Antibody Fv variants against a cyanobacterial nucleotidyl transferase domain protein

The target was the polymerase nucleotidyl transferase domain-containing protein from Cyanophyceae.

Target sequence: MAQLQTLMPILQEFRQELAKFYGNRLVKLILFGSQARGNANEDSDIDIMVVLKGPISPGDEVIRMADIATQLDLKYNTFISLIPIADEDFVHRQTPLMDNIRREGIVL

Starting Fv, with heavy (HC) and light (LC) chains each numbered sequentially: VH: EVQLVESGGGLVQPGRSLRLSCTASGFSLNRFRASWVRQAPGKGLEWVAEIKPKKNNYHTEYAESVKGRFTISRDDSKSIVYLQMNSLRTEDTALYYCTRGLYFFDADSELWVNIMAVWGKGTTVTVSS VL: DIQMTQSPSSVSASVGDRVTITCRASQSISTLLNWYQQKPGKAPKLLIYAASNLFSGVPSRFSGSGSGTDFTLTISSLQPEDFASYFCQQYYEYPLTFGGGTKVEME

Predicted complex (target, then binder):
């Protein structure tokens, strides 16, 4: 709870920067992993699923977001871990990762 | 523009040491893996070493042919990757490329992907008596 | 170590030809294979990752296929800028290894 309150300004800044970059392609951001579960420590990643419209090339999307993520990491001494996914795959995929995100994820 | 520039190559006698540098510009090195790949004259490509980013505790991997002799390191604040080459042998003669590696998860296939998408022009190391 | 065997070592072809290059791994590597292009005097350039995924900016005449031990790079209609050497590279396990290369040259 207190840890999430500390993260929210950072995550809102990240969402705003990604929204400027992606425009209407950005469907949602989902915080997951240890930060979403509430058992993160000071060395934990900030795990973010980036849901985008249309077919994607994951490697390209990670590269496109890298500078934005790095700027925030340097500013706040964090590590934002990015997993891009197409919105259609987010809705339909039935895997352990997706099950965890649906159960524990926090939509930003 | 995204660029990697290698330096420090030259002519050196067997048994000597040399340190290569790779300067990154146009991007922050912080989130990327870095590798050295070499190419002997008229030959194919040989992966030499890799260093992972801070997230992976800067973990390193080496080709068996260089293990114990070469050390890869990085200084993210200066955007530089190094290759310390000790006990050089004639078979180490090659053009040495620095590469930016991207390691990412493809959620669709559920596979990790490891690519070297940005390469420098290389620096030549010649080891001869 | 995983050995990557490419064939042919060279091929002579004309503009417009379909060119097929093969790569065989000494053990199964799933789809964890990349293809690179290298022109004389230049650094390699990524074409295909994970056996079949076209990297950004790469023309659609390039395609990759295969899984396990046998992989193929195909150029559907060779263009003048495609005369180059091509390398496969596995990333299933360390050390990362490249194939020996295939030189595509003008007939």

All structures and binding effects were computed, not measured.

1. The first variant combined HC S28I/R31S/R100I. Ser28 lay against target Thr70, and Arg100 grazed Ile63. Arg31 touched target Ala66, Ala69, Thr70 and Phe79, salt-bridged Asp73 and hydrogen-bonded the Ile80 backbone. When these swaps entered the starting template, predicted binding weakened. No reliable pose emerged, but losing the polar contacts of Arg31 was a plausible cost.

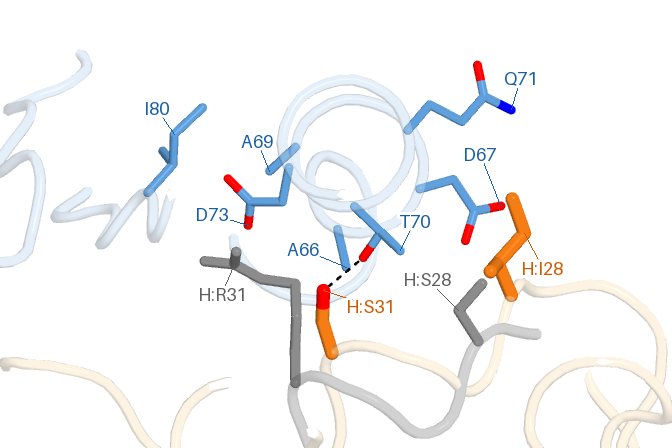
HC R31S and S28I near target Ala66, Thr70, Asp73 and Ile80, with old side chains gray, new ones orange and target residues blue. Dashes in these pictures mark polar contacts in a single prediction; the text follows the consensus of the predictions, so the two can differ.

2. HC N30S/F104N changed Asn30, which rested on target Thr70, and Phe104, which covered Pro58, Gly59 and Val62 at the start of a target helix. Carrying both swaps, the Fv was predicted to bind more weakly than the template. Its placement was uncertain, though a small amide probably replaced the ring poorly.

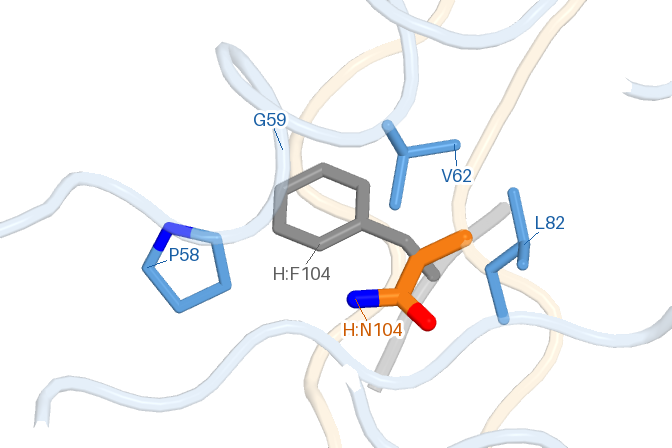
HC F104N beside target Pro58, Gly59 and Val62.

3. Before HC N30L/L102V/D108L, Asn30 touched target Thr70, and Leu102 met Gly59, Val62 and Ile63. Asp108 salt-bridged target Arg93 but sat near the like-charged Asp89. The swaps greatly stabilized the modelled complex, and this variant became the template. Leu30 reached target Leu74 as well as Thr70, Val102 kept only Ile63, and Leu108 lay against Asp89 and Arg93. Elsewhere in CDR-H3, Ile115 gained target Gly59, while Asp106, Ala107 and Glu110 lost contacts. Relief of charge repulsion and added nonpolar packing may both have helped.

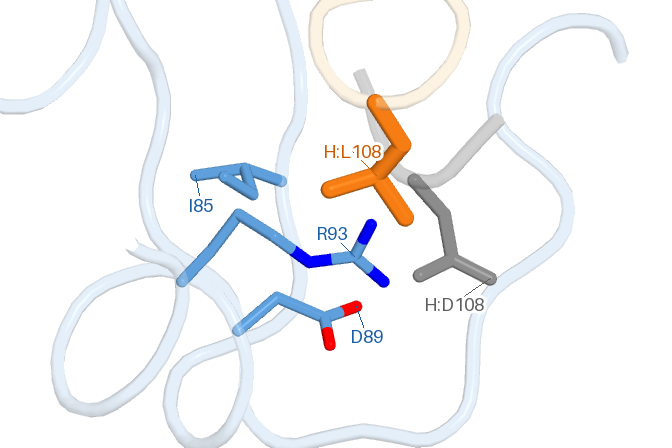
HC D108L beside target Ile85, Asp89 and Arg93.

4. HC F104E put a carboxylate in place of the ring over target Pro58, Gly59 and Val62. According to the model, it likely diminished binding sharply. No dependable pose was found, but this nonpolar patch presumably offered little to repay stripping water from a charge.

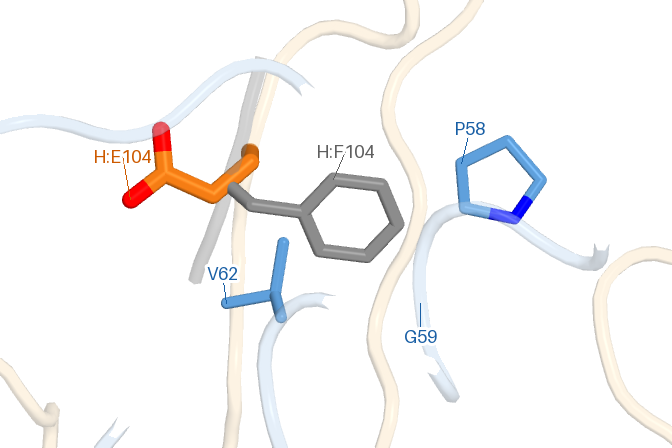
HC F104E beside target Pro58, Gly59 and Val62.

5. HC V102Y/A107G altered Val102, on target Ile63, and Ala107, which skimmed Met49, Ile83, Ile85 and Leu97. Here the swaps lowered predicted binding steeply. Tyr102 touched target Val62 and Ile63, Gly107 remained marginal, and LC Tyr49 gained packing against target Gly59. These contacts did not explain the drop, although glycine may have loosened the loop.

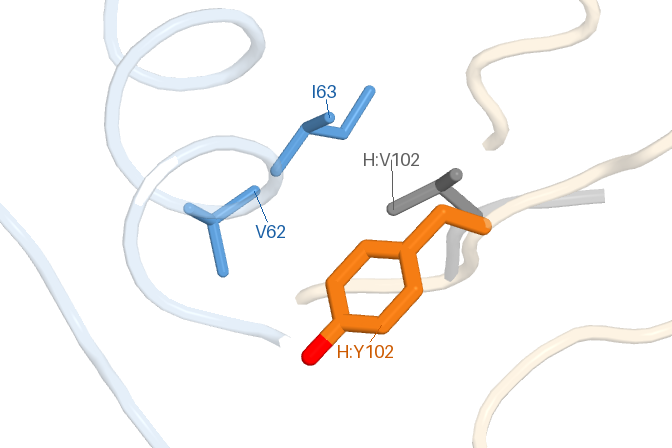
HC V102Y beside target Val62 and Ile63.

6. HC E110D shortened a side chain that brushed target Thr95 and Leu97. Predicted affinity fell below that of the template. Asp110 held no steady contact, and HC Lys55 lost its hydrogen bond to target Ser81, though HC Leu108 gained a backbone bond to Arg93. The extra reach of glutamate seemed useful.

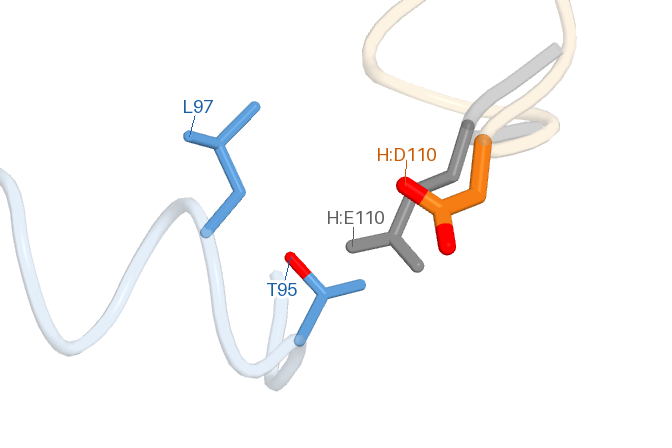
HC E110D beside target Thr95 and Leu97.

7. HC L108E replaced the leucine lying against target Asp89 and Arg93. When it was introduced into the template, modelled binding weakened greatly. Glu108 salt-bridged target Arg93, and HC Glu110 hydrogen-bonded Thr95. Those gains apparently could not offset losing leucine's packing and bringing an acid near target Asp89.

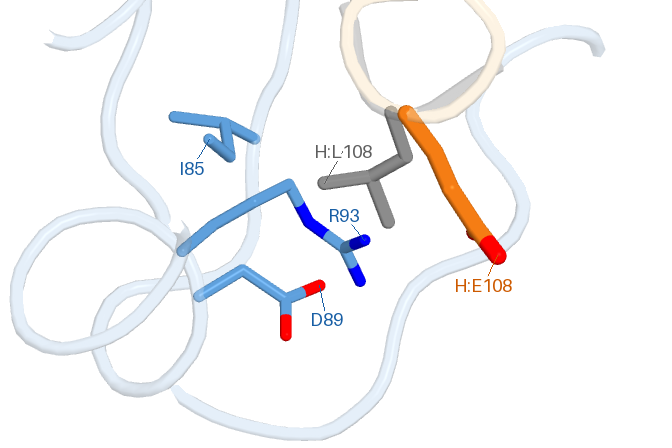
HC L108E beside target Ile85, Asp89 and Arg93.

8. HC F32I/K55R/V102F changed Phe32, on target Ala66, and Val102, on Ile63, along with Lys55, which engaged target Asp45, Phe79 and Ser81. With these swaps, the computed interaction was far weaker than the template's. Ile32 had no stable partner, Arg55 kept the Asp45 salt bridge but lost the Ser81 hydrogen bond, and Phe102 extended to Ala66. HC Phe105 also left target Ile83, and HC Ile115 left Gly59, suggesting a displaced CDR-H3, though no single swap could be blamed.

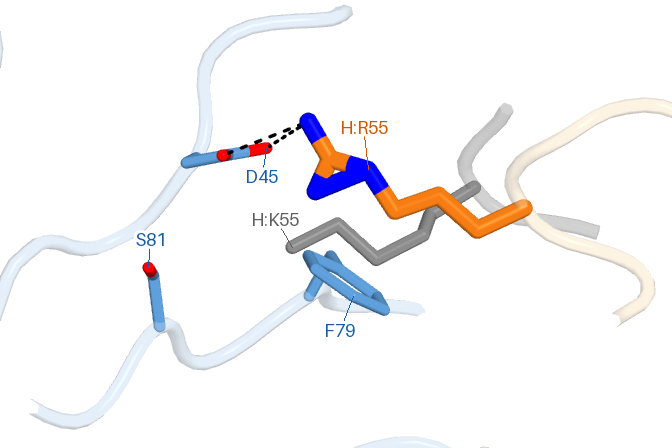
HC K55R beside target Asp45, Phe79 and Ser81.

9. HC R31F came with LC Y49R/F55Y. Arg31 bonded to target Thr70, Asp73 and Ile80, Tyr49 hydrogen-bonded target Ser57 and the Gly59 backbone, and Phe55 grazed Asp60 and Ile63. The combination strongly destabilized the predicted complex. Phe31 lay on target Val62 and Ala66, both new LC residues made only glancing contact, and HC Lys55 lost its bonds to target Asp45 and Ser81. The lost polar anchors probably outweighed the contacts gained elsewhere.

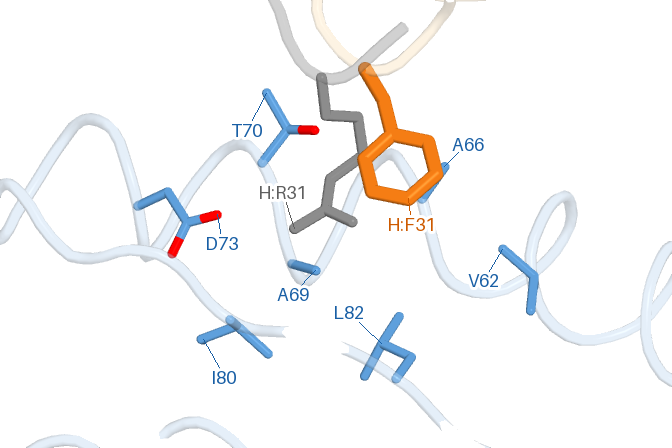
HC R31F near target Val62, Ala66, Thr70, Asp73 and Ile80.

10. HC L108D restored the starting aspartate where leucine met target Asp89 and Arg93. By the model's account, this likely cut binding severely. The pose was unresolved, but the lone reversal supported a substantial role for Leu108 in variant 3 and again fitted repulsion by target Asp89.

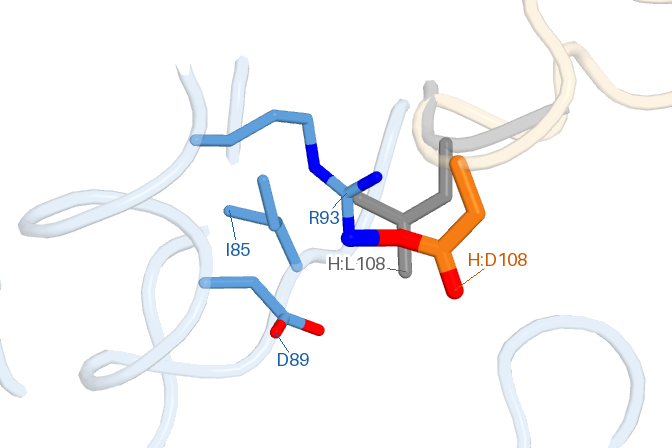
HC L108D beside target Ile85, Asp89 and Arg93.

11. HC V102W/L108F enlarged Val102, on target Ile63, and Leu108, on target Asp89 and Arg93. Here the pair lowered expected binding by a wide margin. No trustworthy pose was available. Crowding by tryptophan would fit the earlier variants with aromatics at HC 102, but this variant did not separate the swaps.

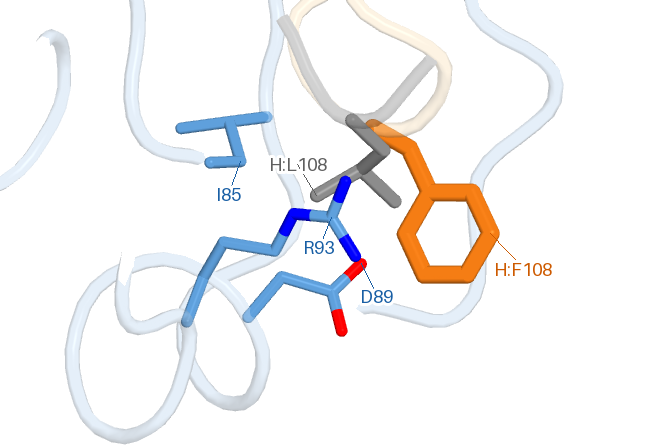
HC L108F beside target Ile85, Asp89 and Arg93.

12. HC F104T/I115Y changed residues that shared target Gly59, with Phe104 also covering Pro58 and Val62. Computed affinity was diminished relative to the template. Thr104 kept Pro58 and Val62 but lost Gly59, and Tyr115 only skimmed target Gly59 and Asp60. LC Tyr49 lost its bond to the Gly59 backbone. Despite new packing by other HC residues, the fit around the start of the helix seemed poorer.

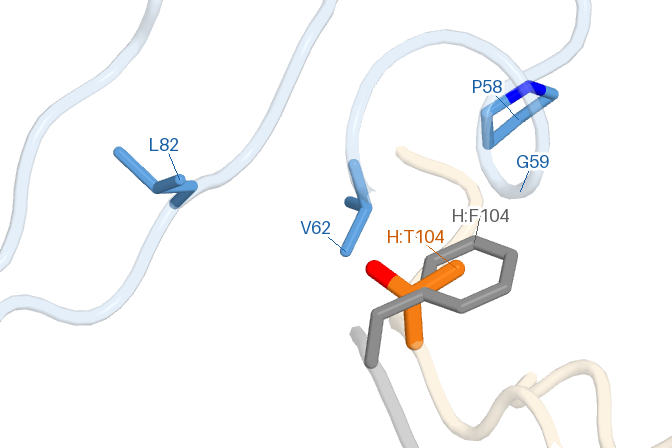
HC F104T beside target Pro58, Gly59 and Val62.

13. HC V102Y/E110F was joined by LC Y49S. Val102 touched target Ile63, Glu110 brushed Thr95 and Leu97, and Tyr49 hydrogen-bonded Ser57 and Gly59. Once these swaps were in the template, predicted binding was much weaker. The Fv could not be placed reliably. Bulk at HC 102 and the short reach of serine at LC 49 were both possible causes.

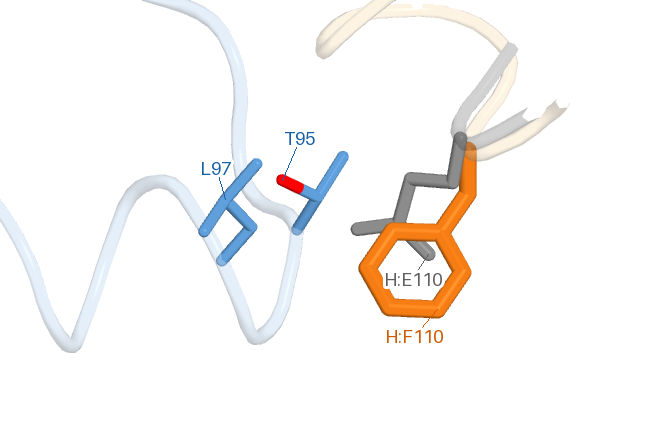
HC E110F beside target Thr95 and Leu97.

14. HC I115M exchanged a branched side chain on target Gly59 for an unbranched one. Carrying it, the Fv formed a stronger predicted interaction, and the variant became the template. Met115 still rested on Gly59, while LC Ser56 gained target Asp60 and HC Lys55 lost its bond to Ser81. The contacts gave no clear explanation, though flexible methionine may have settled more easily against the helix.

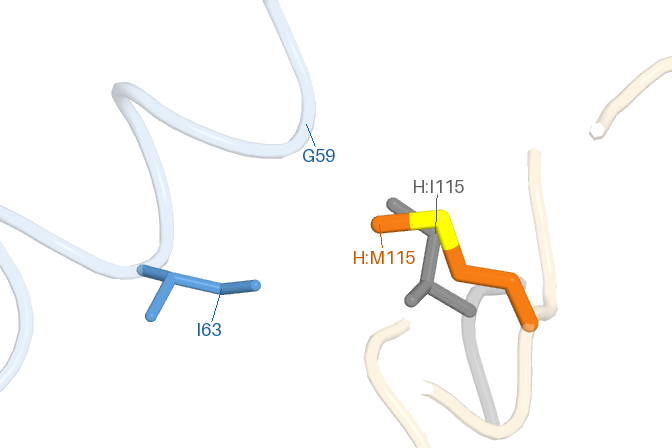
HC I115M beside target Gly59 and Ile63.

15. HC L30H/A117D changed Leu30, on target Thr70 and Leu74, and Ala117, which scarcely reached Ile63. Together the swaps stabilized the computed complex and were carried into the template. His30 kept leucine's partners, and Asp117 pressed against target Ile63. Hydrogen bonds returned from HC Arg31 to target Thr70 and from HC Lys55 to target Ser81. The gain may have been partly indirect, and neither swap was tested alone.

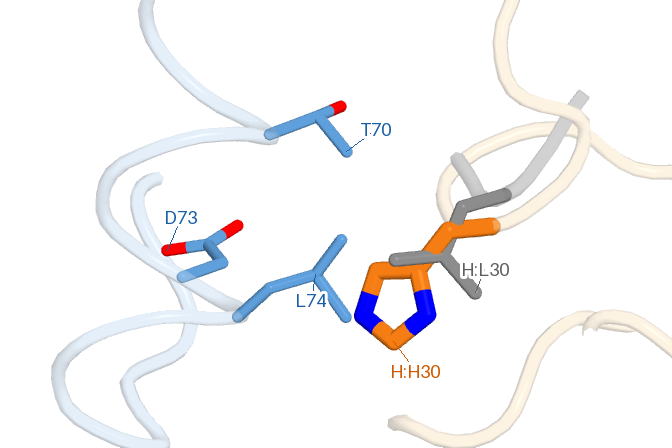
HC L30H beside target Thr70, Asp73 and Leu74.

16. HC K55I/E110Y removed Lys55, which salt-bridged target Asp45, hydrogen-bonded Ser81 and touched Phe79, and Glu110, which by now lay on target Leu97 and bonded to its backbone. The model indicated that binding likely fell drastically. Ile55 and Tyr110 kept only the packing against Phe79 and Leu97, respectively, suggesting that nonpolar contact could not replace the polar bonds.

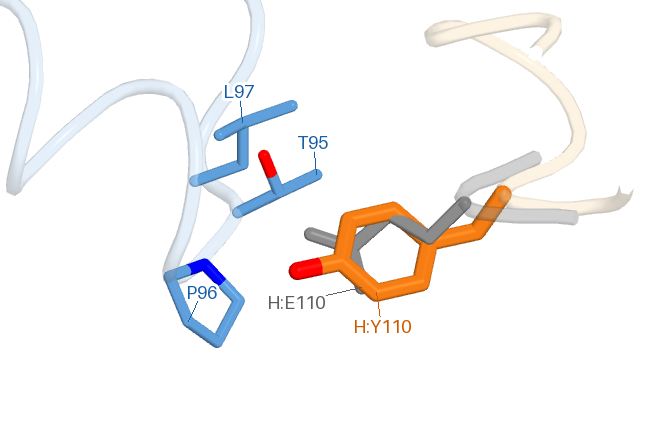
HC E110Y beside target Thr95, Pro96 and Leu97.

17. HC L108F, this time alone, replaced the leucine on target Asp89 and Arg93. Here predicted binding held about steady, and the template was kept. Phe108 preserved the packing and the backbone hydrogen bond to Arg93. The site apparently accepted either hydrophobic side chain, which pointed toward Trp102 as the liability in variant 11, albeit on an earlier template.

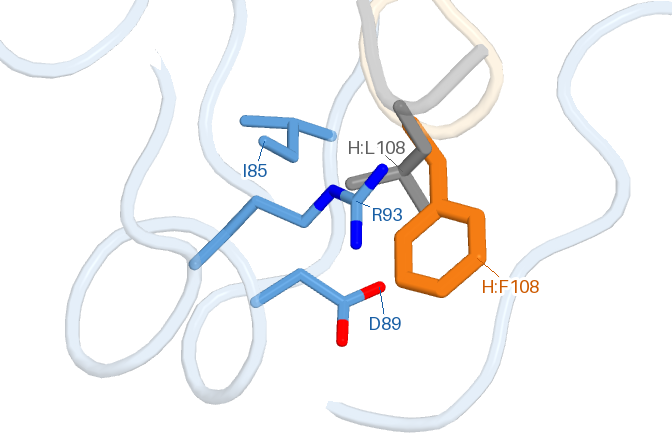
HC L108F beside target Ile85, Asp89 and Arg93.

The best design was variant 15, which carried HC N30H/L102V/D108L/I115M/A117D relative to the start and was predicted to bind far better, with a confidently modelled interface.

Final sequence: VH: EVQLVESGGGLVQPGRSLRLSCTASGFSLHRFRASWVRQAPGKGLEWVAEIKPKKNNYHTEYAESVKGRFTISRDDSKSIVYLQMNSLRTEDTALYYCTRGVYFFDALSELWVNMMDVWGKGTTVTVSS VL: DIQMTQSPSSVSASVGDRVTITCRASQSISTLLNWYQQKPGKAPKLLIYAASNLFSGVPSRFSGSGSGTDFTLTISSLQPEDFASYFCQQYYEYPLTFGGGTKVEME

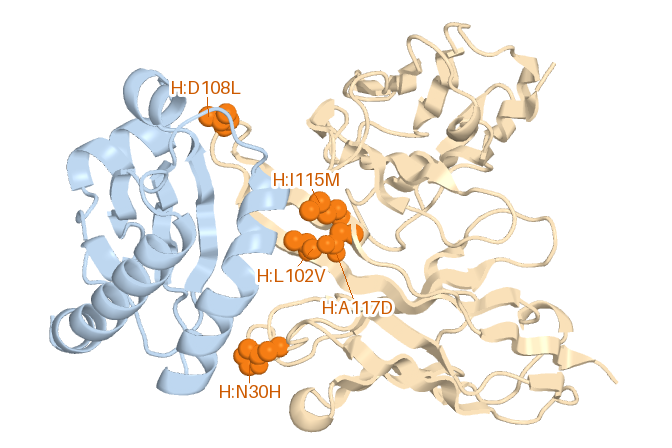
The whole final complex, with the target pale blue, the Fv pale orange and side chains that differ from the start as orange spheres.

The predictions favored nonpolar cover for the target helix around Pro58 to Ile63, with phenylalanine at HC 104, flexible methionine at HC 115 and compact valine at HC 102. Beside target Asp89 and Arg93, they favored leucine or phenylalanine at HC 108. HC Phe32 and Phe105 supplied further packing, though neither was tested alone, and HC His30 and Asp117 were supported only as a pair.

The favored designs also kept long polar side chains: HC Arg31 for target Asp73 and Ile80, HC Lys55 for Asp45, HC Glu110 near Leu97, and LC Tyr49 for Ser57 and Gly59. Single swaps argued against an acid at HC 104 or 108, even one able to form a salt bridge, and against shortening HC 110. Aromatics at HC 102 and replacements of HC Arg31, HC Lys55 or LC Tyr49 were also disfavored, although that evidence came entirely from combined swaps.